The starting design was an antibody Fv set against the helical face of a bacterial UPF0033 domain-containing protein.

Target sequence: MSELKADEEIDLTGVPCPQNAARALLRLETMETGELLRIVIDDGEPIEQVPNSVTEEGHALRRRDQLGDGRWVLFIEVA

Starting design: VH: QVQLVQSGAEVKKPGASVKVSCKASGYTFTDGGISWVRQAPGQGLEWMGVIVDGETRKYAQKLQGRVTMTTDTSTSTAYMELRSLRSDDTAVYYCARLLPGRLDVWGQGTTVTVSS VL: DIQMTQSPSSLSASVGDRVTITCRASEDIKGWLSWYQQKPGKAPKLLIYAADKLHTGVPSRFSGSGSGTDFTLTISSLQPEDFATYYCQQSLSGGTFGQGTKLEIK

In silico complex, binder last:
Amino acid sequence: MSELKADEEIDLTGVPCPQNAARALLRLETMETGELLRIVIDDGEPIEQVPNSVTEEGHALRRRDQLGDGRWVLFIEVA
Amino acid sequence: QVQLVQSGAEVKKPGASVKVSCKASGYTFTDGGISWVRQAPGQGLEWMGVIVDGETRKYAQKLQGRVTMTTDTSTSTAYMELRSLRSDDTAVYYCARLLPGRLDVWGQGTTVTVSS
Amino acid sequence: DIQMTQSPSSLSASVGDRVTITCRASEDIKGWLSWYQQKPGKAPKLLIYAADKLHTGVPSRFSGSGSGTDFTLTISSLQPEDFATYYCQQSLSGGTFGQGTKLEIK
Repeated sequence: MSELKADEEIDLTGVPCPQNAARALLRLETMETGELLRIVIDDGEPIEQVPNSVTEEGHALRRRDQLGDGRWVLFIEVA
Repeated sequence: QVQLVQSGAEVKKPGASVKVSCKASGYTFTDGGISWVRQAPGQGLEWMGVIVDGETRKYAQKLQGRVTMTTDTSTSTAYMELRSLRSDDTAVYYCARLLPGRLDVWGQGTTVTVSS
Repeated sequence: DIQMTQSPSSLSASVGDRVTITCRASEDIKGWLSWYQQKPGKAPKLLIYAADKLHTGVPSRFSGSGSGTDFTLTISSLQPEDFATYYCQQSLSGGTFGQGTKLEIK
């Protein structure tokens, strides 16, 4: 099982939509093309909305893992 | 009524440093970033850099090593410090709120004059 | 850094004219382009973001288009208050501005 190494991390646990997607996008604007952002978000609306928002802006979803507590980890590659 | 209010004009000598403040009101400070943009007399806008979520920074390559951007979330204030000033750093310095893909609210500008 | 080149650098037009200003990016910025208006002695104001989305309160005579590397700001019927300098800015990585386009009345 290959290990992805993130260049940056952001924990958006407890942050509601659409603020969680906005904060993820702001962080991605500070990063370079090809870099990887590791994002933690809640289950439910966040896992439905945040991946769509970042991919609609042109970034790539490389990996999506669900944690034992129900939260999700996304790895987003900067376009 | 989102508002960014900047500190007053500064006159500096070459080699000095300047620190400009930008106090935000009317929104939750951590929901947006703060970008800094300067404009030399008679010239266009020059992007200097950005700070988001209180700690992540990206600077224009030209200024890397001379600029530091910080925030104090308890006072909803952003700071930009430019070191080793030169005469060509004379400009109006703006802060602006960064939302995804846009600078939607701007401060009034701070004039910094660097002269010997 | 991504380079942004505006064209023309200045133009003269009459009230009622349709005005077009272009902006070219040195690399593909998708749709991450915003437009600003600045009047002398004042801070810039946001007009358009995400290439074609009108900012709240901006008159509908302003519109934006384009994607990739070529973008356009259009004023469909120029008004006296539209005298200003206009800037594009890429927002994909960092926030580089174009050099500006000064719009003057004939």

HC and LC mark the antibody's heavy and light chains, each numbered sequentially; residues without a prefix belong to the target, except in headings and named changes. Every structure here, and every gain, loss or tie, was computed rather than measured.

The heavy chain made most of the contacts. In CDR-H2, HC V52 and HC T56 lay against the helix bearing L26, R27 and T30, while HC D53 and HC K58 formed salt bridges with R27 and E32. CDR-H3 covered L25 and L26 and hydrogen-bonded to E29. HC D31 touched Q19, and LC W32 rested on E57.

## Candidate 1: HC T56Y + HC G101E

HC T56 packed against R27 and T30 and hydrogen-bonded to R27; HC G101 bonded through its backbone to E29. Modeling suggested that, with both replaced, the binder lost much of its affinity. No reliable pose emerged. Glutamate beside the acidic E29 may have been repelled, though the changes were not separated.

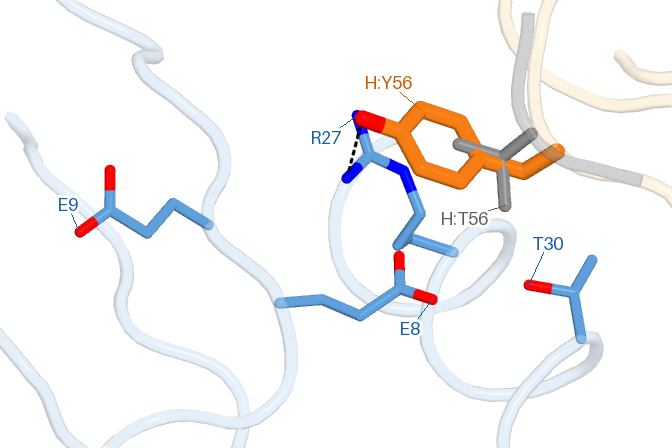
HC T56Y near target E8, E9, R27 and T30, with the old side chain gray, the new one orange and target residues blue. Throughout, dashed lines are the polar contacts of just the one model drawn; the description keeps to bonds found in a majority of the models.

## Candidate 2: HC V52T

HC V52 sat against L26, R27 and T30. The variant's predicted affinity decreased, and its placement became uncertain. Threonine has nearly valine's shape but swaps a methyl for a hydroxyl, probably a poor trade beside the nonpolar L26.

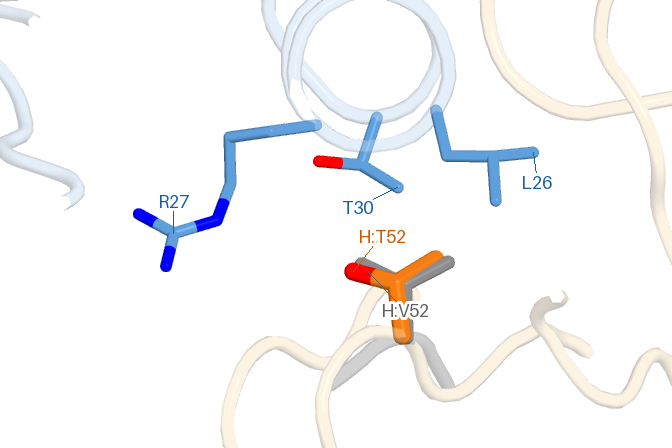
HC V52T with target L26, R27 and T30.

## Candidate 3: LC G95K

LC G95, in CDR-L3, had no lasting contact with the target. With lysine there, the target was expected to be held more tightly. LC K95 formed a salt bridge with E29 and a hydrogen bond to its backbone, apparently putting an idle position to use against a negative charge. This became the working design.

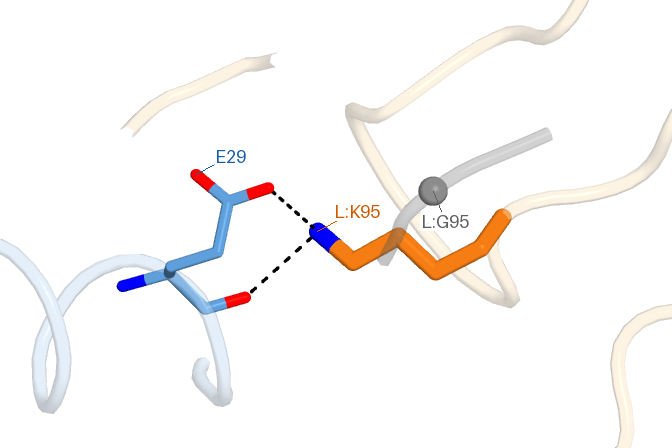
LC G95K with target E29.

## Candidate 4: HC T56Y + LC L92P

HC T56 still engaged R27 and T30, while LC L92 only grazed A79. The computed verdict was stabilizing for binding, and both changes were carried forward. HC Y56 preserved threonine's packing and hydrogen bond, perhaps with more surface, and LC P92 merely brushed T33 and A79. Neither could be credited alone, but tyrosine's acceptance here cast further suspicion on HC G101E in candidate 1.

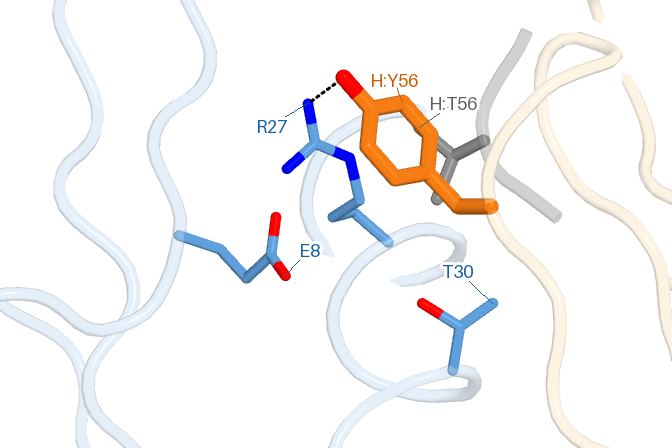
HC T56Y with target E8, R27 and T30.

## Candidate 5: HC V52L

In the working design, HC V52 contacted L26 and T30. Leucine left the antibody a weaker predicted binder. It touched only L26, and HC Y56 traded its hydrogen bond to R27 for bonds to E8 and T30. HC L98 lost contact with E29, and LC W32 lost a bond to the E57 backbone. The longer side chain seemingly disturbed the fit, suggesting that size mattered here as well as polarity.

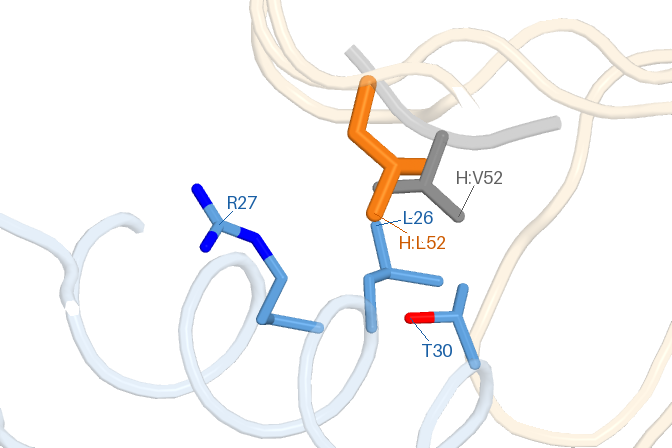
HC V52L with target L26, R27 and T30.

## Candidate 6: HC V52I + LC K95E

These changes replaced the valine lying on L26 and T30 and the lysine paired with E29. Modeling indicated a large loss of affinity, with no dependable pose. The charge reversal likely turned attraction into repulsion, and isoleucine's extra bulk may have contributed.

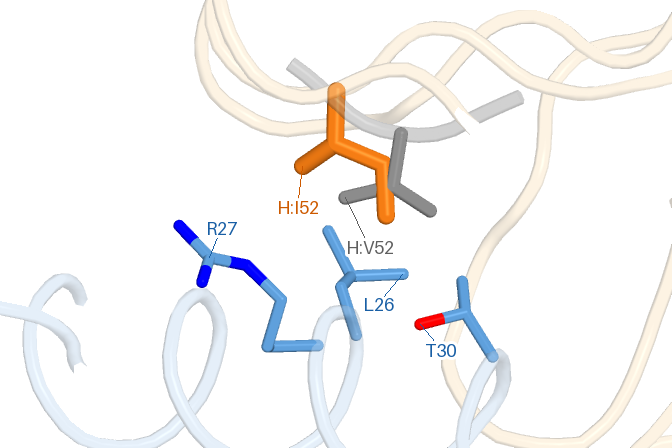
HC V52I with target L26, R27 and T30.

## Candidate 7: LC W32N + LC P92L

LC W32 packed on E57 and hydrogen-bonded to its backbone; LC P92 skimmed T33 and A79. The variant's computed affinity increased, and it became the working design. LC N32 kept the backbone bond without the bulky ring, and the restored LC L92 packed against A79. HC P100 also reached A22, and LC K30 met G58. The smaller residue may have let the Fv settle closer, although the returning leucine could also have helped.

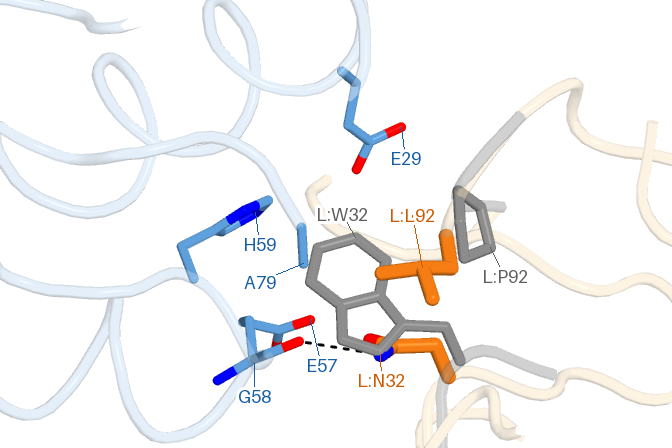
LC W32N + LC P92L with target E29, E57, G58, H59 and A79.

## Candidate 8: LC S93Q

LC S93 made only glancing contact with T33. With glutamine, the target was predicted to be held about as tightly, so the change was not kept. LC Q93 did hydrogen-bond to T33, but a bond at the interface's edge may do little more than replace one with water.

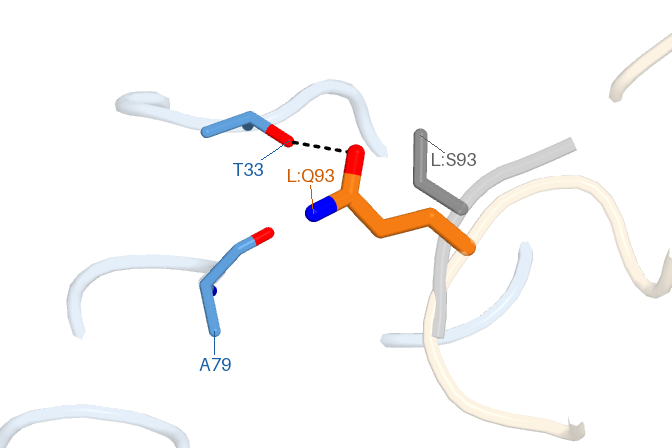
LC S93Q with target T33 and A79.

## Candidate 9: HC Y56D

HC Y56 now spanned E8, R27 and T30 and hydrogen-bonded to R27. Aspartate was judged strongly destabilizing for binding in the model. It gained a salt bridge with R27 but placed negative charge near E8, and the antibody's contacts with A22, G58 and the E57 backbone disappeared. Repulsion and the missing ring probably outweighed the new pairing.

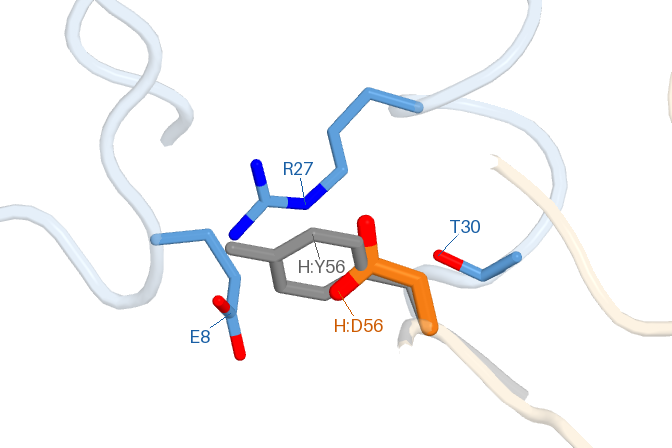
HC Y56D with target E8, R27 and T30.

## Candidate 10: HC K58P + LC K95R

HC K58 lay on T30, bonded to the M31 backbone and paired with E32; LC K95 packed against and paired with E29. The changes left a much weaker binder, by prediction. LC R95 maintained the salt bridge, whereas HC P58 scarcely reached T30. HC Y56 also let go of R27, and HC P100 of A22. Proline, with neither charge nor hydrogen-bond donor, was the likelier cause, though it was not tested alone.

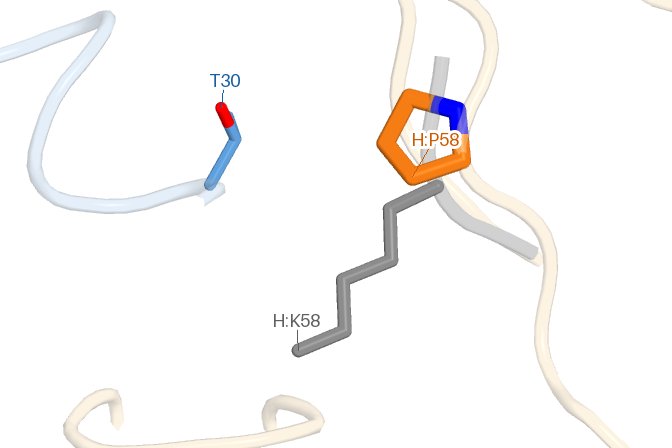
HC K58P with target T30, the old binder laid onto the new pose.

## Candidate 11: LC S93G

This change removed the serine side chain that brushed T33. Modeling suggested that the binder roughly retained its affinity. Glycine made no consistent contact, implying that serine had contributed little. The working design kept serine.

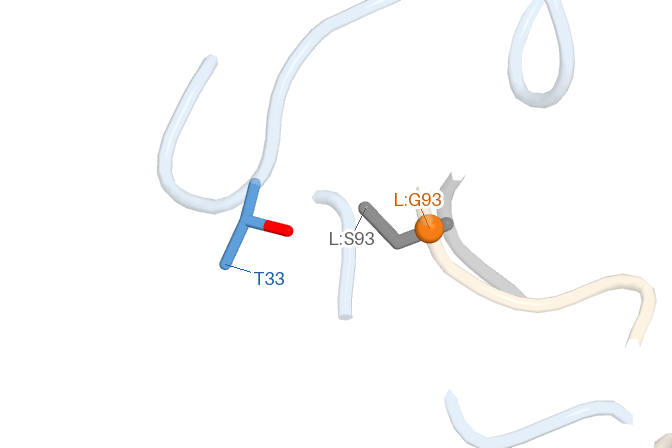
LC S93G with target T33.

## Candidate 12: HC L98W

HC L98, in CDR-H3, nestled against L26 and E29. The variant's predicted affinity fell sharply. Tryptophan touched the same residues, and only the contact between LC K30 and G58 was lost. Crowding was plausible, but the contacts did not explain so large a drop.

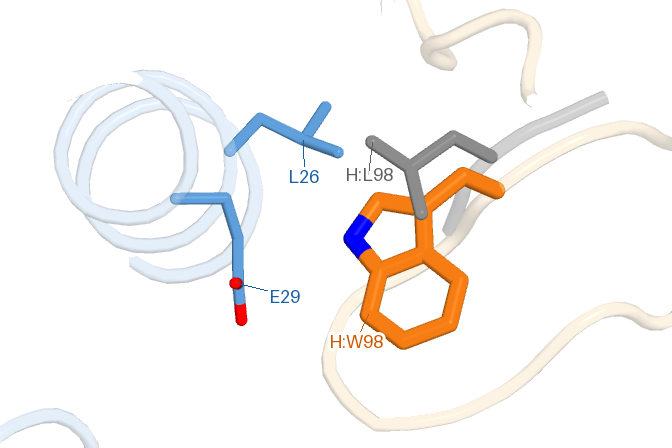
HC L98W with target L26 and E29.

## Candidate 13: LC S93T

The serine at the edge of T33 next became threonine. The expected grip on the target was about the same, and the working design stood. LC T93 touched T33 and A79 only lightly, again suggesting a peripheral position.

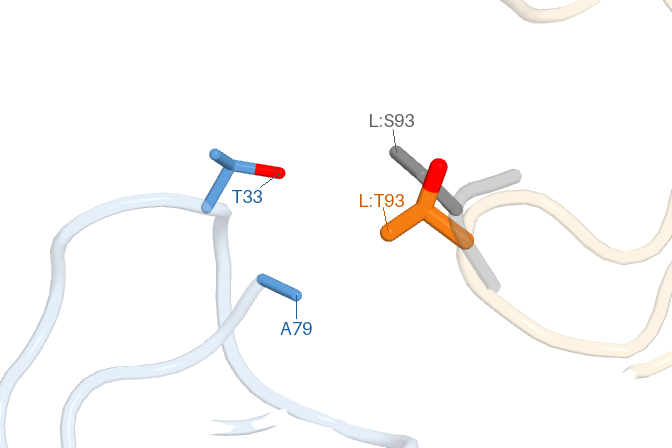
LC S93T with target T33 and A79.

## Candidate 14: HC L99I + HC P100S

HC L99 grazed L26 and E29, while HC P100 covered A22, L25 and L26. The pair was computed to be destabilizing for binding. HC I99 made no stable contact, and HC S100 only brushed L25 and E57. HC G101 lost its bond to E29, LC K95 its packing there, and LC K30 its contact with G58. Losing proline's rigid, nonpolar ring may have loosened the loop, though isoleucine's share was unknown.

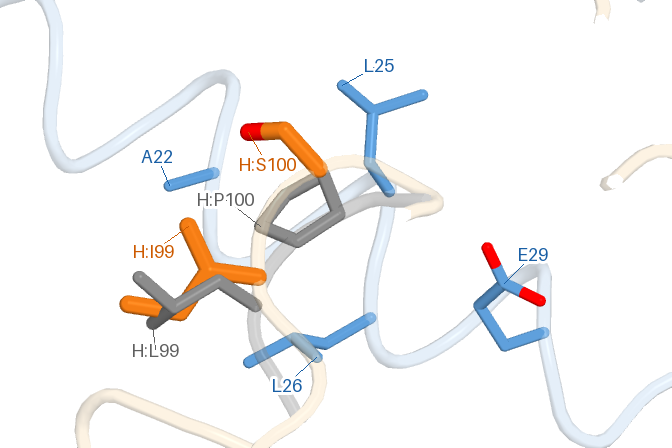
HC L99I + HC P100S with target A22, L25, L26 and E29.

## Candidate 15: HC G32Y + HC L98I

HC G32 lightly touched L26, and HC L98 packed on L26 and E29. Together the changes made a weaker modeled binder. HC Y32 gained no real contact, HC I98 reached only L26, and LC L92 slipped off A79. As with tryptophan, a differently shaped replacement for HC L98 may have fitted less well, but tyrosine could also have been responsible.

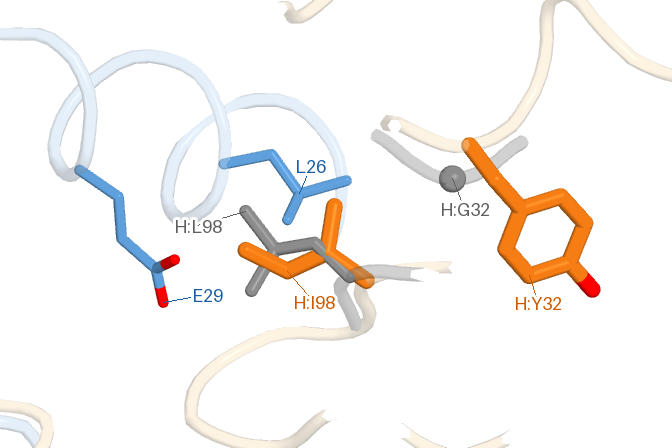
HC G32Y + HC L98I with target L26 and E29.

## The final design

Candidate 7 was the best overall, carrying HC T56Y + LC W32N + LC G95K. It had a confidently modeled interface and was predicted to bind far better than the starting design.

Final design: VH: QVQLVQSGAEVKKPGASVKVSCKASGYTFTDGGISWVRQAPGQGLEWMGVIVDGEYRKYAQKLQGRVTMTTDTSTSTAYMELRSLRSDDTAVYYCARLLPGRLDVWGQGTTVTVSS VL: DIQMTQSPSSLSASVGDRVTITCRASEDIKGNLSWYQQKPGKAPKLLIYAADKLHTGVPSRFSGSGSGTDFTLTISSLQPEDFATYYCQQSLSGKTFGQGTKLEIK

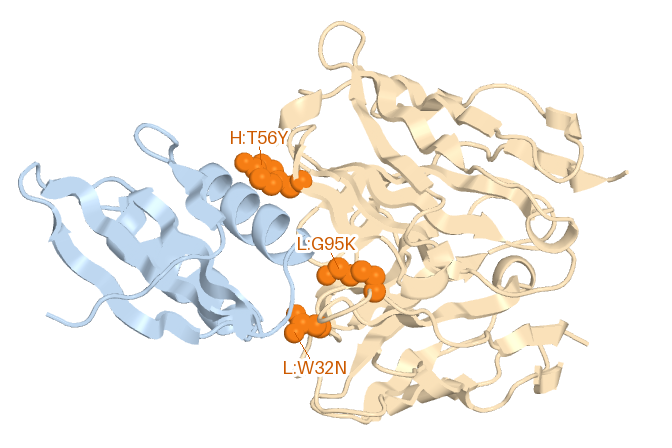
The whole final complex, with the target pale blue, the binder pale orange and side chains that differ from the start as orange spheres.

## What this target wants

The predictions favored closely fitting nonpolar side chains over the helix from A22 to T30: HC V52, HC L98 and HC P100. Around that core they favored positive charge, with LC K95 facing E29 and HC K58 facing E32, and a neutral, hydrogen-bonding ring, HC Y56, across E8, R27 and T30. HC G101 and the compact LC N32 supplied hydrogen bonds to E29 and the E57 backbone, LC L92 covered A79, and LC position 93 tolerated every replacement tried.

They disfavored acidic residues near E8 or E29, added bulk or polarity in the core, and proline in place of HC K58. A new hydrogen bond or salt bridge did not by itself ensure better predicted binding; the surrounding charges and fit also had to suit it.